User: The target is (2E)-enoyl-[ACP] glycyltransferase from Corynebacterium: MTGKLAFRPGDDLFDRAVEPYRSKNSVYLRSCEMIDSDGDTFTTVGQFRIGESCYIDDTGHFNAAEFVISYNQLMYTSLAAAVSEWNIQFFSGWTPGDFWRRQLPDVLIQELWSRYSRPINARAFTGRFRVEGTDTSRTDRGILKLRTSVEFTDDNGGRARGTVLLALTNIPRSSGR

The starting design is a 64-residue minibinder: SAEDEYDRFIASGQYVVIAVHAMTIKLIRALNDAEGDEALRARLKAQIDRLNVLNDEAEERERQ

Predicted complex (target, then binder):
Amino acid sequence: MTGKLAFRPGDDLFDRAVEPYRSKNSVYLRSCEMIDSDGDTFTTVGQFRIGESCYIDDTGHFNAAEFVISYNQLMYTSLAAAVSEWNIQFFSGWTPGDFWRRQLPDVLIQELWSRYSRPINARAFTGRFRVEGTDTSRTDRGILKLRTSVEFTDDNGGRARGTVLLALTNIPRSSGR
Amino acid sequence: SAEDEYDRFIASGQYVVIAVHAMTIKLIRALNDAEGDEALRARLKAQIDRLNVLNDEAEERERQ
């Protein structure tokens, strides 16, 4: 029996992926690793700690704003590593620079659904991000869509989950093939 | 205290999903304030576990 290899992004890549959040005191992601992959799909796990909210006094729980911030950080780190370190198929032809130029202006959330089934302790929780599939029907127009999901849990049975349809825009000319 | 509120909540029998969430949040806040008090932390975790069961039961009732 051989399980899937667990891969962590390099420290420089991780630091760069979360750098946009440092000046806002909102770096919540503390680690990331890929736990499985199969062609165009893959799953990562991240550990999160929120010491204090970046915009409101401590509520004691994980709210919808924190859901989106945490999702984005795990998603950005996962996609950056998928481009430069993990050789994920739908990023074939991308360079690391292609991702960094697009991280902020060209990774758009088209749809988001979330459900907060049980309150999560924001002081320490785990996120599981997965690229469930791709939609390449618009790549001739520079658009690659990713169907993604996320689940957040803590050690006290807290759970929140969601799905996010991402649209990557202005993709490199030869990508998505 | 949060444990007194928990006891009153349990005694109330009014276990709708959002009320269970509100009580759970109060216990999470108490848990975060209880560093160093392992007996209290253990009780709070057990109370949260019980609220999670009540939560699942309430969700099922409200879905039907």

Where do they meet?

Model: Binder helices 2 and 3 lie against the target's strand and loop from Ser117 to Arg123, and reach its loops around His61 and Asn156. All structures and binding effects here are computed, not measured. Each trial is compared with the baseline, the best design so far.

User: Would the E59D variant be preferred over the starting design?

Model: No, neither is predicted to bind better, so the baseline stays. On helix 3, Glu59 only grazes target Arg115 and Ser117. The shorter Asp forms a salt bridge with Arg115, but binder Arg63 also comes near that arginine, and their repulsion may cancel the gain.

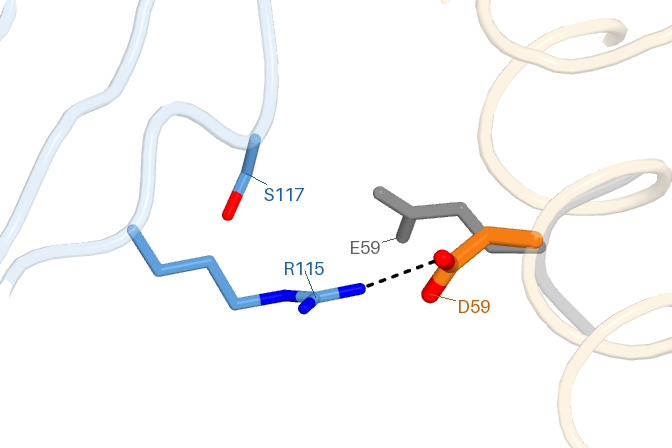
E59D near target Arg115 and Ser117, with the old side chain gray, the new one orange and target residues blue. Only one of the repeated predictions is pictured each time, with dashes for its possible hydrogen bonds; only those that persist from model to model count as bonds in the text.

User: Do I28V, R29I and N32P weaken the interaction?

Model: Yes, predicted binding is far weaker. On helix 2, Ile28 rests against target Pro119 and Asn121, Arg29 hydrogen-bonds to the backbone of target Asp58 and Thr59, and Asn32 bonds to Asn121. The variant cannot be placed reliably, so its contacts are unknown. Proline may disrupt the helix, but its effect is not isolated.

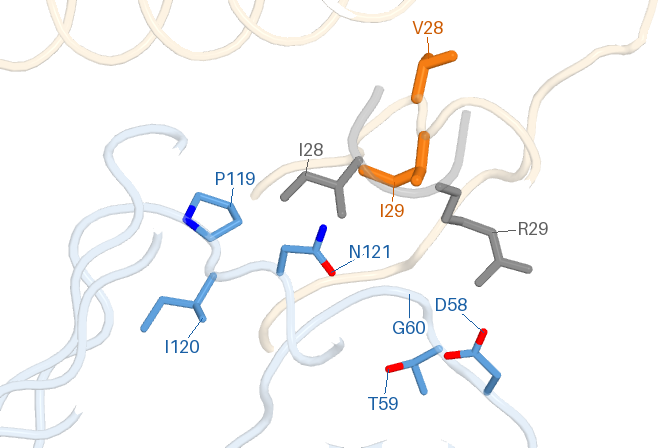
I28V and R29I laid onto the earlier design's pose, near target Asp58, Thr59, Pro119 and Asn121.

User: What do I28Q, N32D and E59D do to binding?

Model: They greatly weaken it in the prediction, leaving no dependable pose. Since E59D alone is neutral, suspicion falls on the other mutations: Gln28 puts a polar group where Ile meets target Pro119, and Asp32 lacks the amide that bonds to target Asn121.

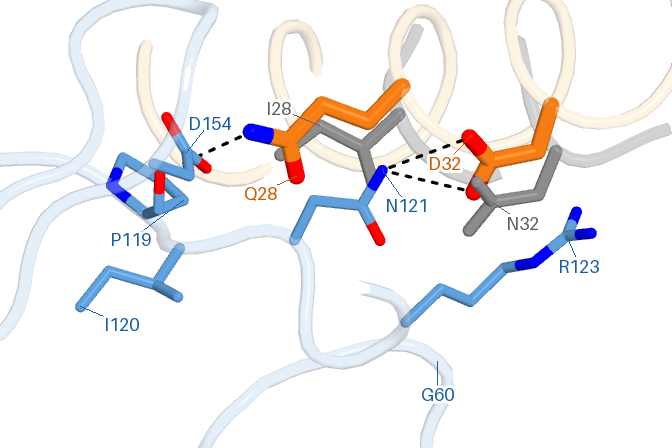
I28Q and N32D near target Pro119, Asn121 and Arg123.

User: Would I25Y be preferred over the baseline?

Model: Yes, it is predicted to bind better and becomes the baseline. Tyr25 on helix 2 keeps isoleucine's contacts with target His61 and Pro119 and adds a hydrogen bond to the backbone of target Phe62. A ring tipped with a hydroxyl seems to suit this spot, although binder Arg29 loses its contact with target Gly60.

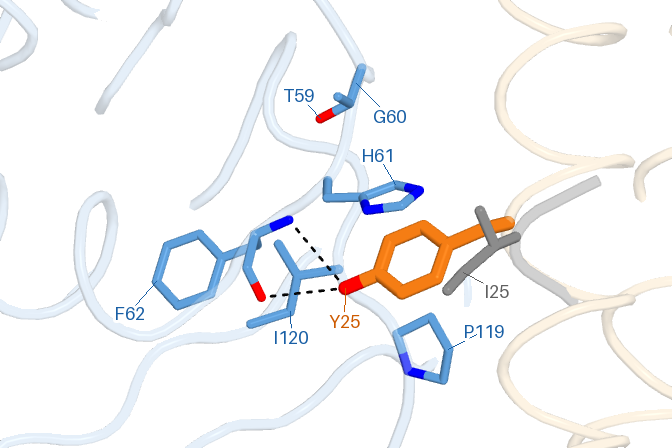
I25Y near target His61, Phe62 and Pro119.

User: Does Y25N weaken the interaction?

Model: Yes, the modelled interaction weakens, so Tyr25 stays. Asn still touches target His61 and Pro119 but loses the bond to Phe62, probably because it is too short to reach.

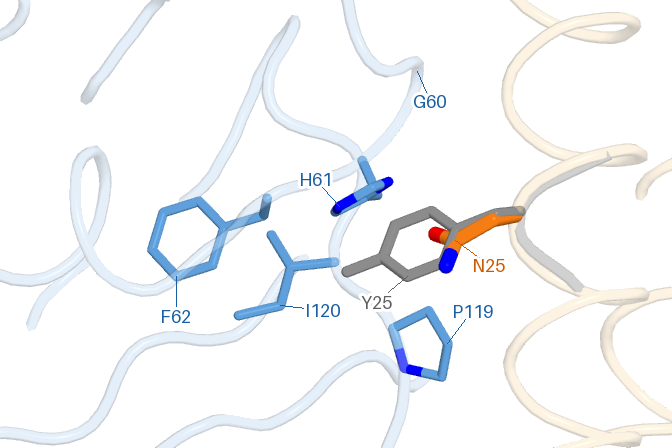
Y25N near target His61, Phe62 and Pro119.

User: What do V20I, T24I and E59D do to binding?

Model: They strengthen predicted binding, and all are carried forward. Binder position 20 makes no lasting target contact either way. Ile24 lies against target Pro119 as Thr did, Asp59 brushes target Arg115 where Glu brushed Ser117, and binder Tyr25 gains contact with target Gly60. A more hydrophobic neighbor may suit the proline ring, though no single mutation can take the credit.

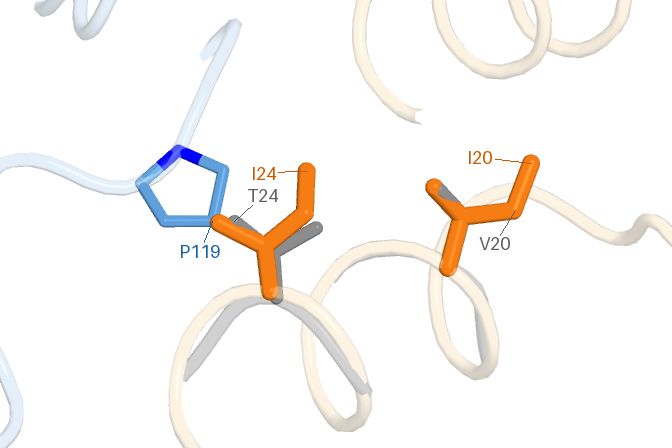
T24I and V20I with target Pro119.

User: Would a variant with H21W, Y25F and R29F engage the target better?

Model: No, the baseline is predicted to bind far better. Trp21 touches target Tyr116 and Pro119, Phe25 touches His61 and Pro119, and Phe29 touches Gly60 and His61. However, the old side chains' hydrogen bonds to the target backbone at Ser117, Phe62 and Thr59 vanish. Aromatic packing apparently cannot replace them.

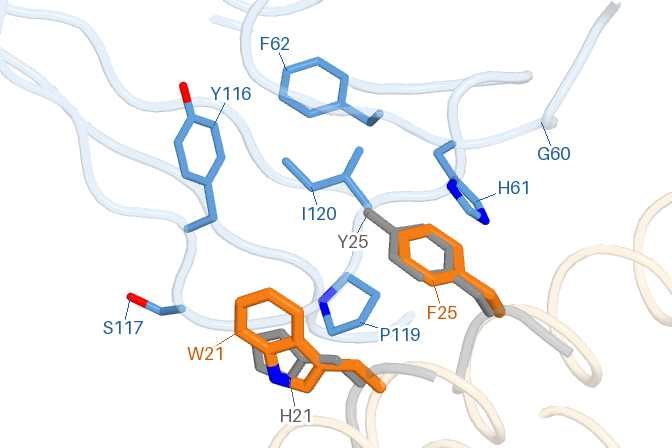
Y25F and H21W near target His61, Phe62, Tyr116, Ser117 and Pro119.

User: Do A19K, I48Q and D49A weaken the interaction?

Model: No, the computed interaction tightens, and this becomes the baseline. On helix 3, Ile48 hardly reaches target Asn156, whereas Gln48 lies against it and hydrogen-bonds to its side chain and backbone. Binder Lys45 also gains packing and a backbone hydrogen bond there. Position 19 stays off the interface and position 49 stays marginal, so the new amide is a plausible but unproven cause.

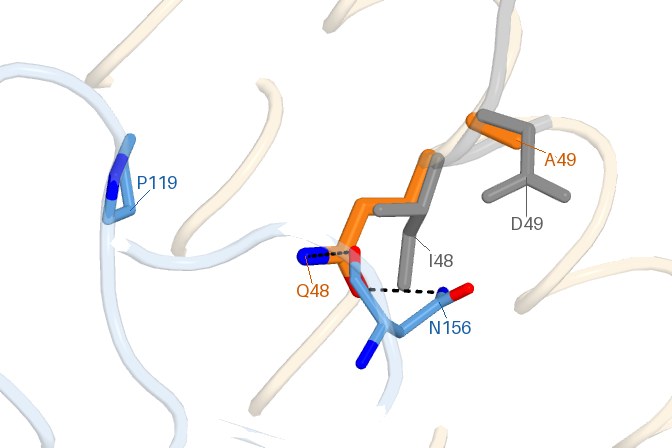
I48Q and D49A near target Pro119 and Asn156.

User: What does L31I do to binding?

Model: It strengthens predicted binding and joins the baseline. Leu31 on helix 2 skims target Asn121, Ile31 has no persistent target contact, and binder Gln48 loses its bond to the backbone of target Asn156. These contacts do not explain the gain.

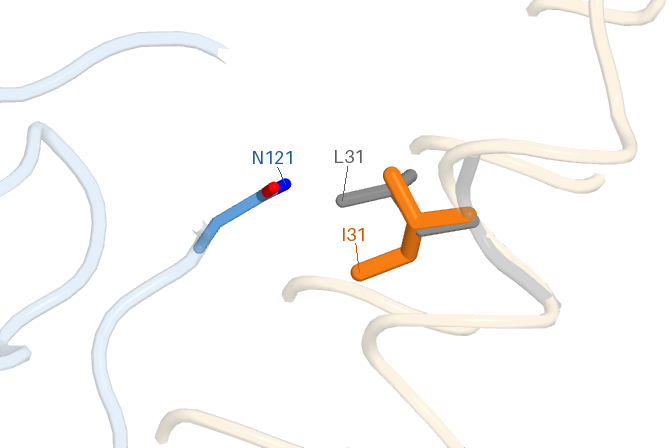
L31I with target Asn121.

User: Would I31F, K45R and D56N be preferred over the baseline?

Model: No, the baseline is expected to bind better. Arg45 keeps lysine's contacts and adds a salt bridge and hydrogen bond to target Asp155, binder Gln48 regains its backbone bond, and Phe31 just reaches target Asn121. But neutral Asn56 gives up aspartate's salt bridge with target Arg118, which may outweigh those additions.

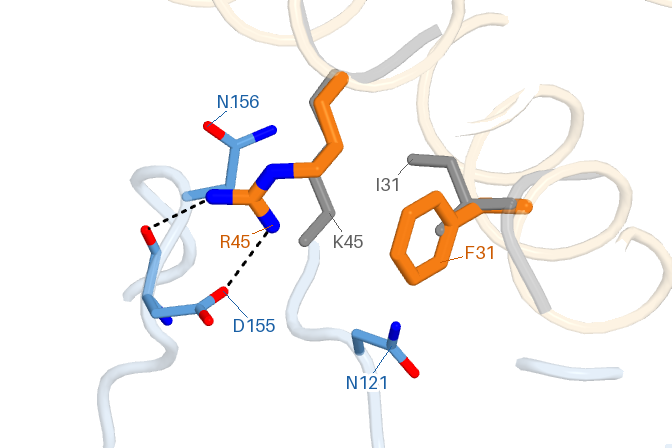
K45R and I31F near target Asn121, Asp155 and Asn156.

User: Does H21I weaken the interaction?

Model: Yes, predicted binding falls sharply. Ile keeps the contact with target Pro119 but cannot reproduce histidine's hydrogen bond to the backbone of target Ser117. As this is the only mutation, that bond looks important.

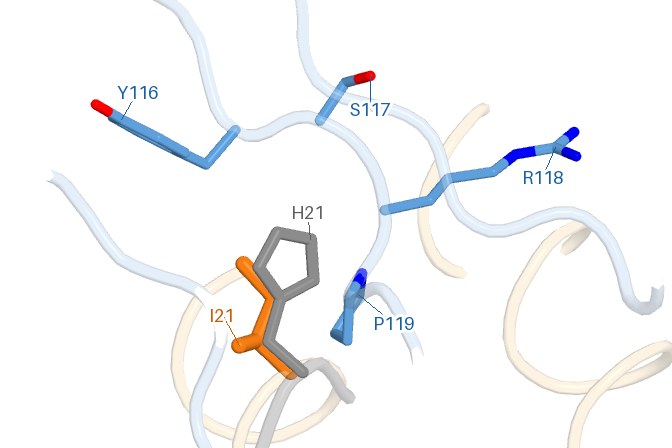
H21I near target Ser117 and Pro119.

User: What do Y25F, N32D and K45R do to binding?

Model: They weaken it greatly in the prediction. Phe25 lacks the hydroxyl and loses both the bond to target Phe62 and the contact with Gly60. Asp32 trades a hydrogen bond to target Asn121 for a salt bridge with Arg123, and Arg45 again pairs with target Asp155. The new charge pairs seem poor compensation for the lost hydrogen bonds.

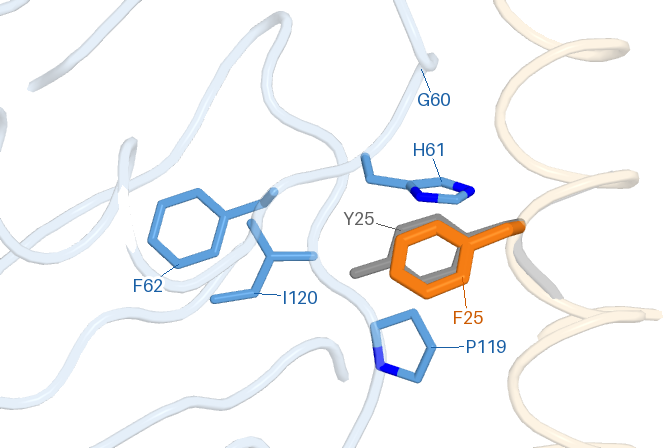
Y25F near target Gly60, His61, Phe62 and Pro119.

User: Would a variant with N52D, N55A and D59S be preferred?

Model: No, the baseline's predicted binding is far stronger. Asp52 loses asparagine's packing against target Arg118 and its bond to the backbone of target Asn156. Ala55 loses the bond to target Ser117, and Ser59 drops the salt bridge that Asp59 makes with target Arg115 in this baseline. Binder Ala55, Ser59 and His21 all form hydrogen bonds with Arg118, but that rearrangement apparently falls short.

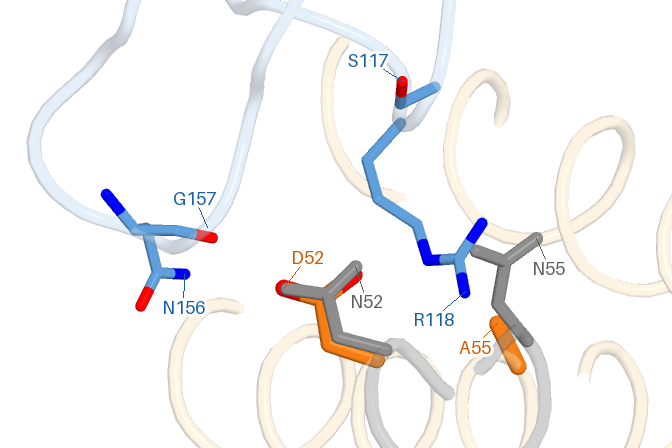
N52D and N55A near target Ser117, Arg118 and Asn156.

User: Do H21Y, Y25L and I28Q weaken the interaction?

Model: Yes, the modelled interaction is far weaker, and the pose is too uncertain to assign contacts. The mutations replace the side chains that bond to target Ser117 and Phe62, and put a polar residue in place of Ile28 beside target Pro119. Any of these could contribute.

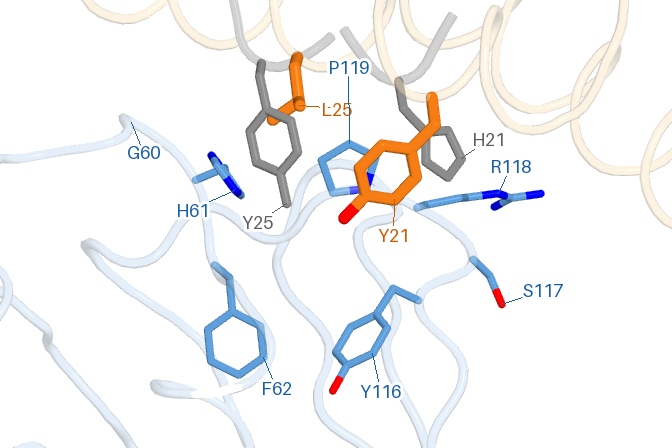
H21Y and Y25L near target His61, Phe62, Ser117 and Pro119.

User: What does N52F do to binding?

Model: It weakens predicted binding, so Asn52 stays. Phe spreads across target Arg118, Asn156, Gly157 and Gly158 but loses the hydrogen bond to the Asn156 backbone. This loop seems to prefer a hydrogen-bond donor, which neither Phe nor the earlier Asp supplies.

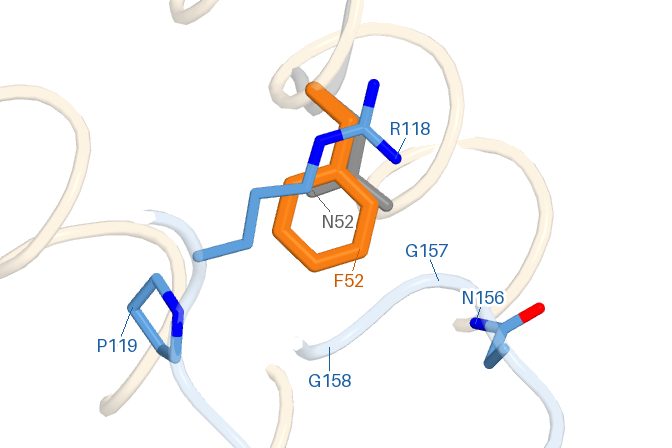
N52F near target Arg118, Asn156, Gly157 and Gly158.

User: Which design is best overall?

Model: The one carrying A19K, V20I, T24I, I25Y, L31I, I48Q, D49A and E59D. It has a confidently modelled interface and is predicted to bind far better than the start.

Its sequence is: SAEDEYDRFIASGQYVVIKIHAMIYKLIRAINDAEGDEALRARLKAQQARLNVLNDEADERERQ

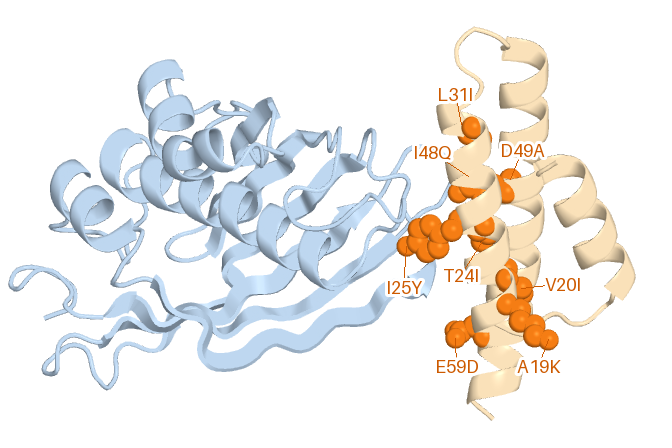
The final complex, with the target pale blue, the binder pale orange and side chains that differ from the start as orange spheres.

User: What does this target want from a binder?

Model: The predictions favor hydrogen bonds to the target backbone, arranged around a hydrophobic contact with its Pro119. On binder helix 2, that means His21 bonding to target Ser117, Tyr25 reaching target Phe62, Ile24 and Ile28 covering the proline, and Asn32 bonding to target Asn121. Ile31 is also favored, for unclear reasons.

On helix 3, they favor amides: Gln48 and Asn52 for target Asn156, which binder Lys45 also touches, and Asn55 for target Ser117. Asp56 and Asp59 pair with target Arg118 and Arg115, though E59D alone is neutral. Among these contacts, support is most direct at binder positions 21, 25 and 52, where single mutations change the outcome.

The predictions disfavor trading these hydrogen bonds for hydrophobic bulk or new salt bridges. Combined mutations also suggest avoiding a polar residue at binder position 28, proline or aspartate at 32, and loss of the charge at 56.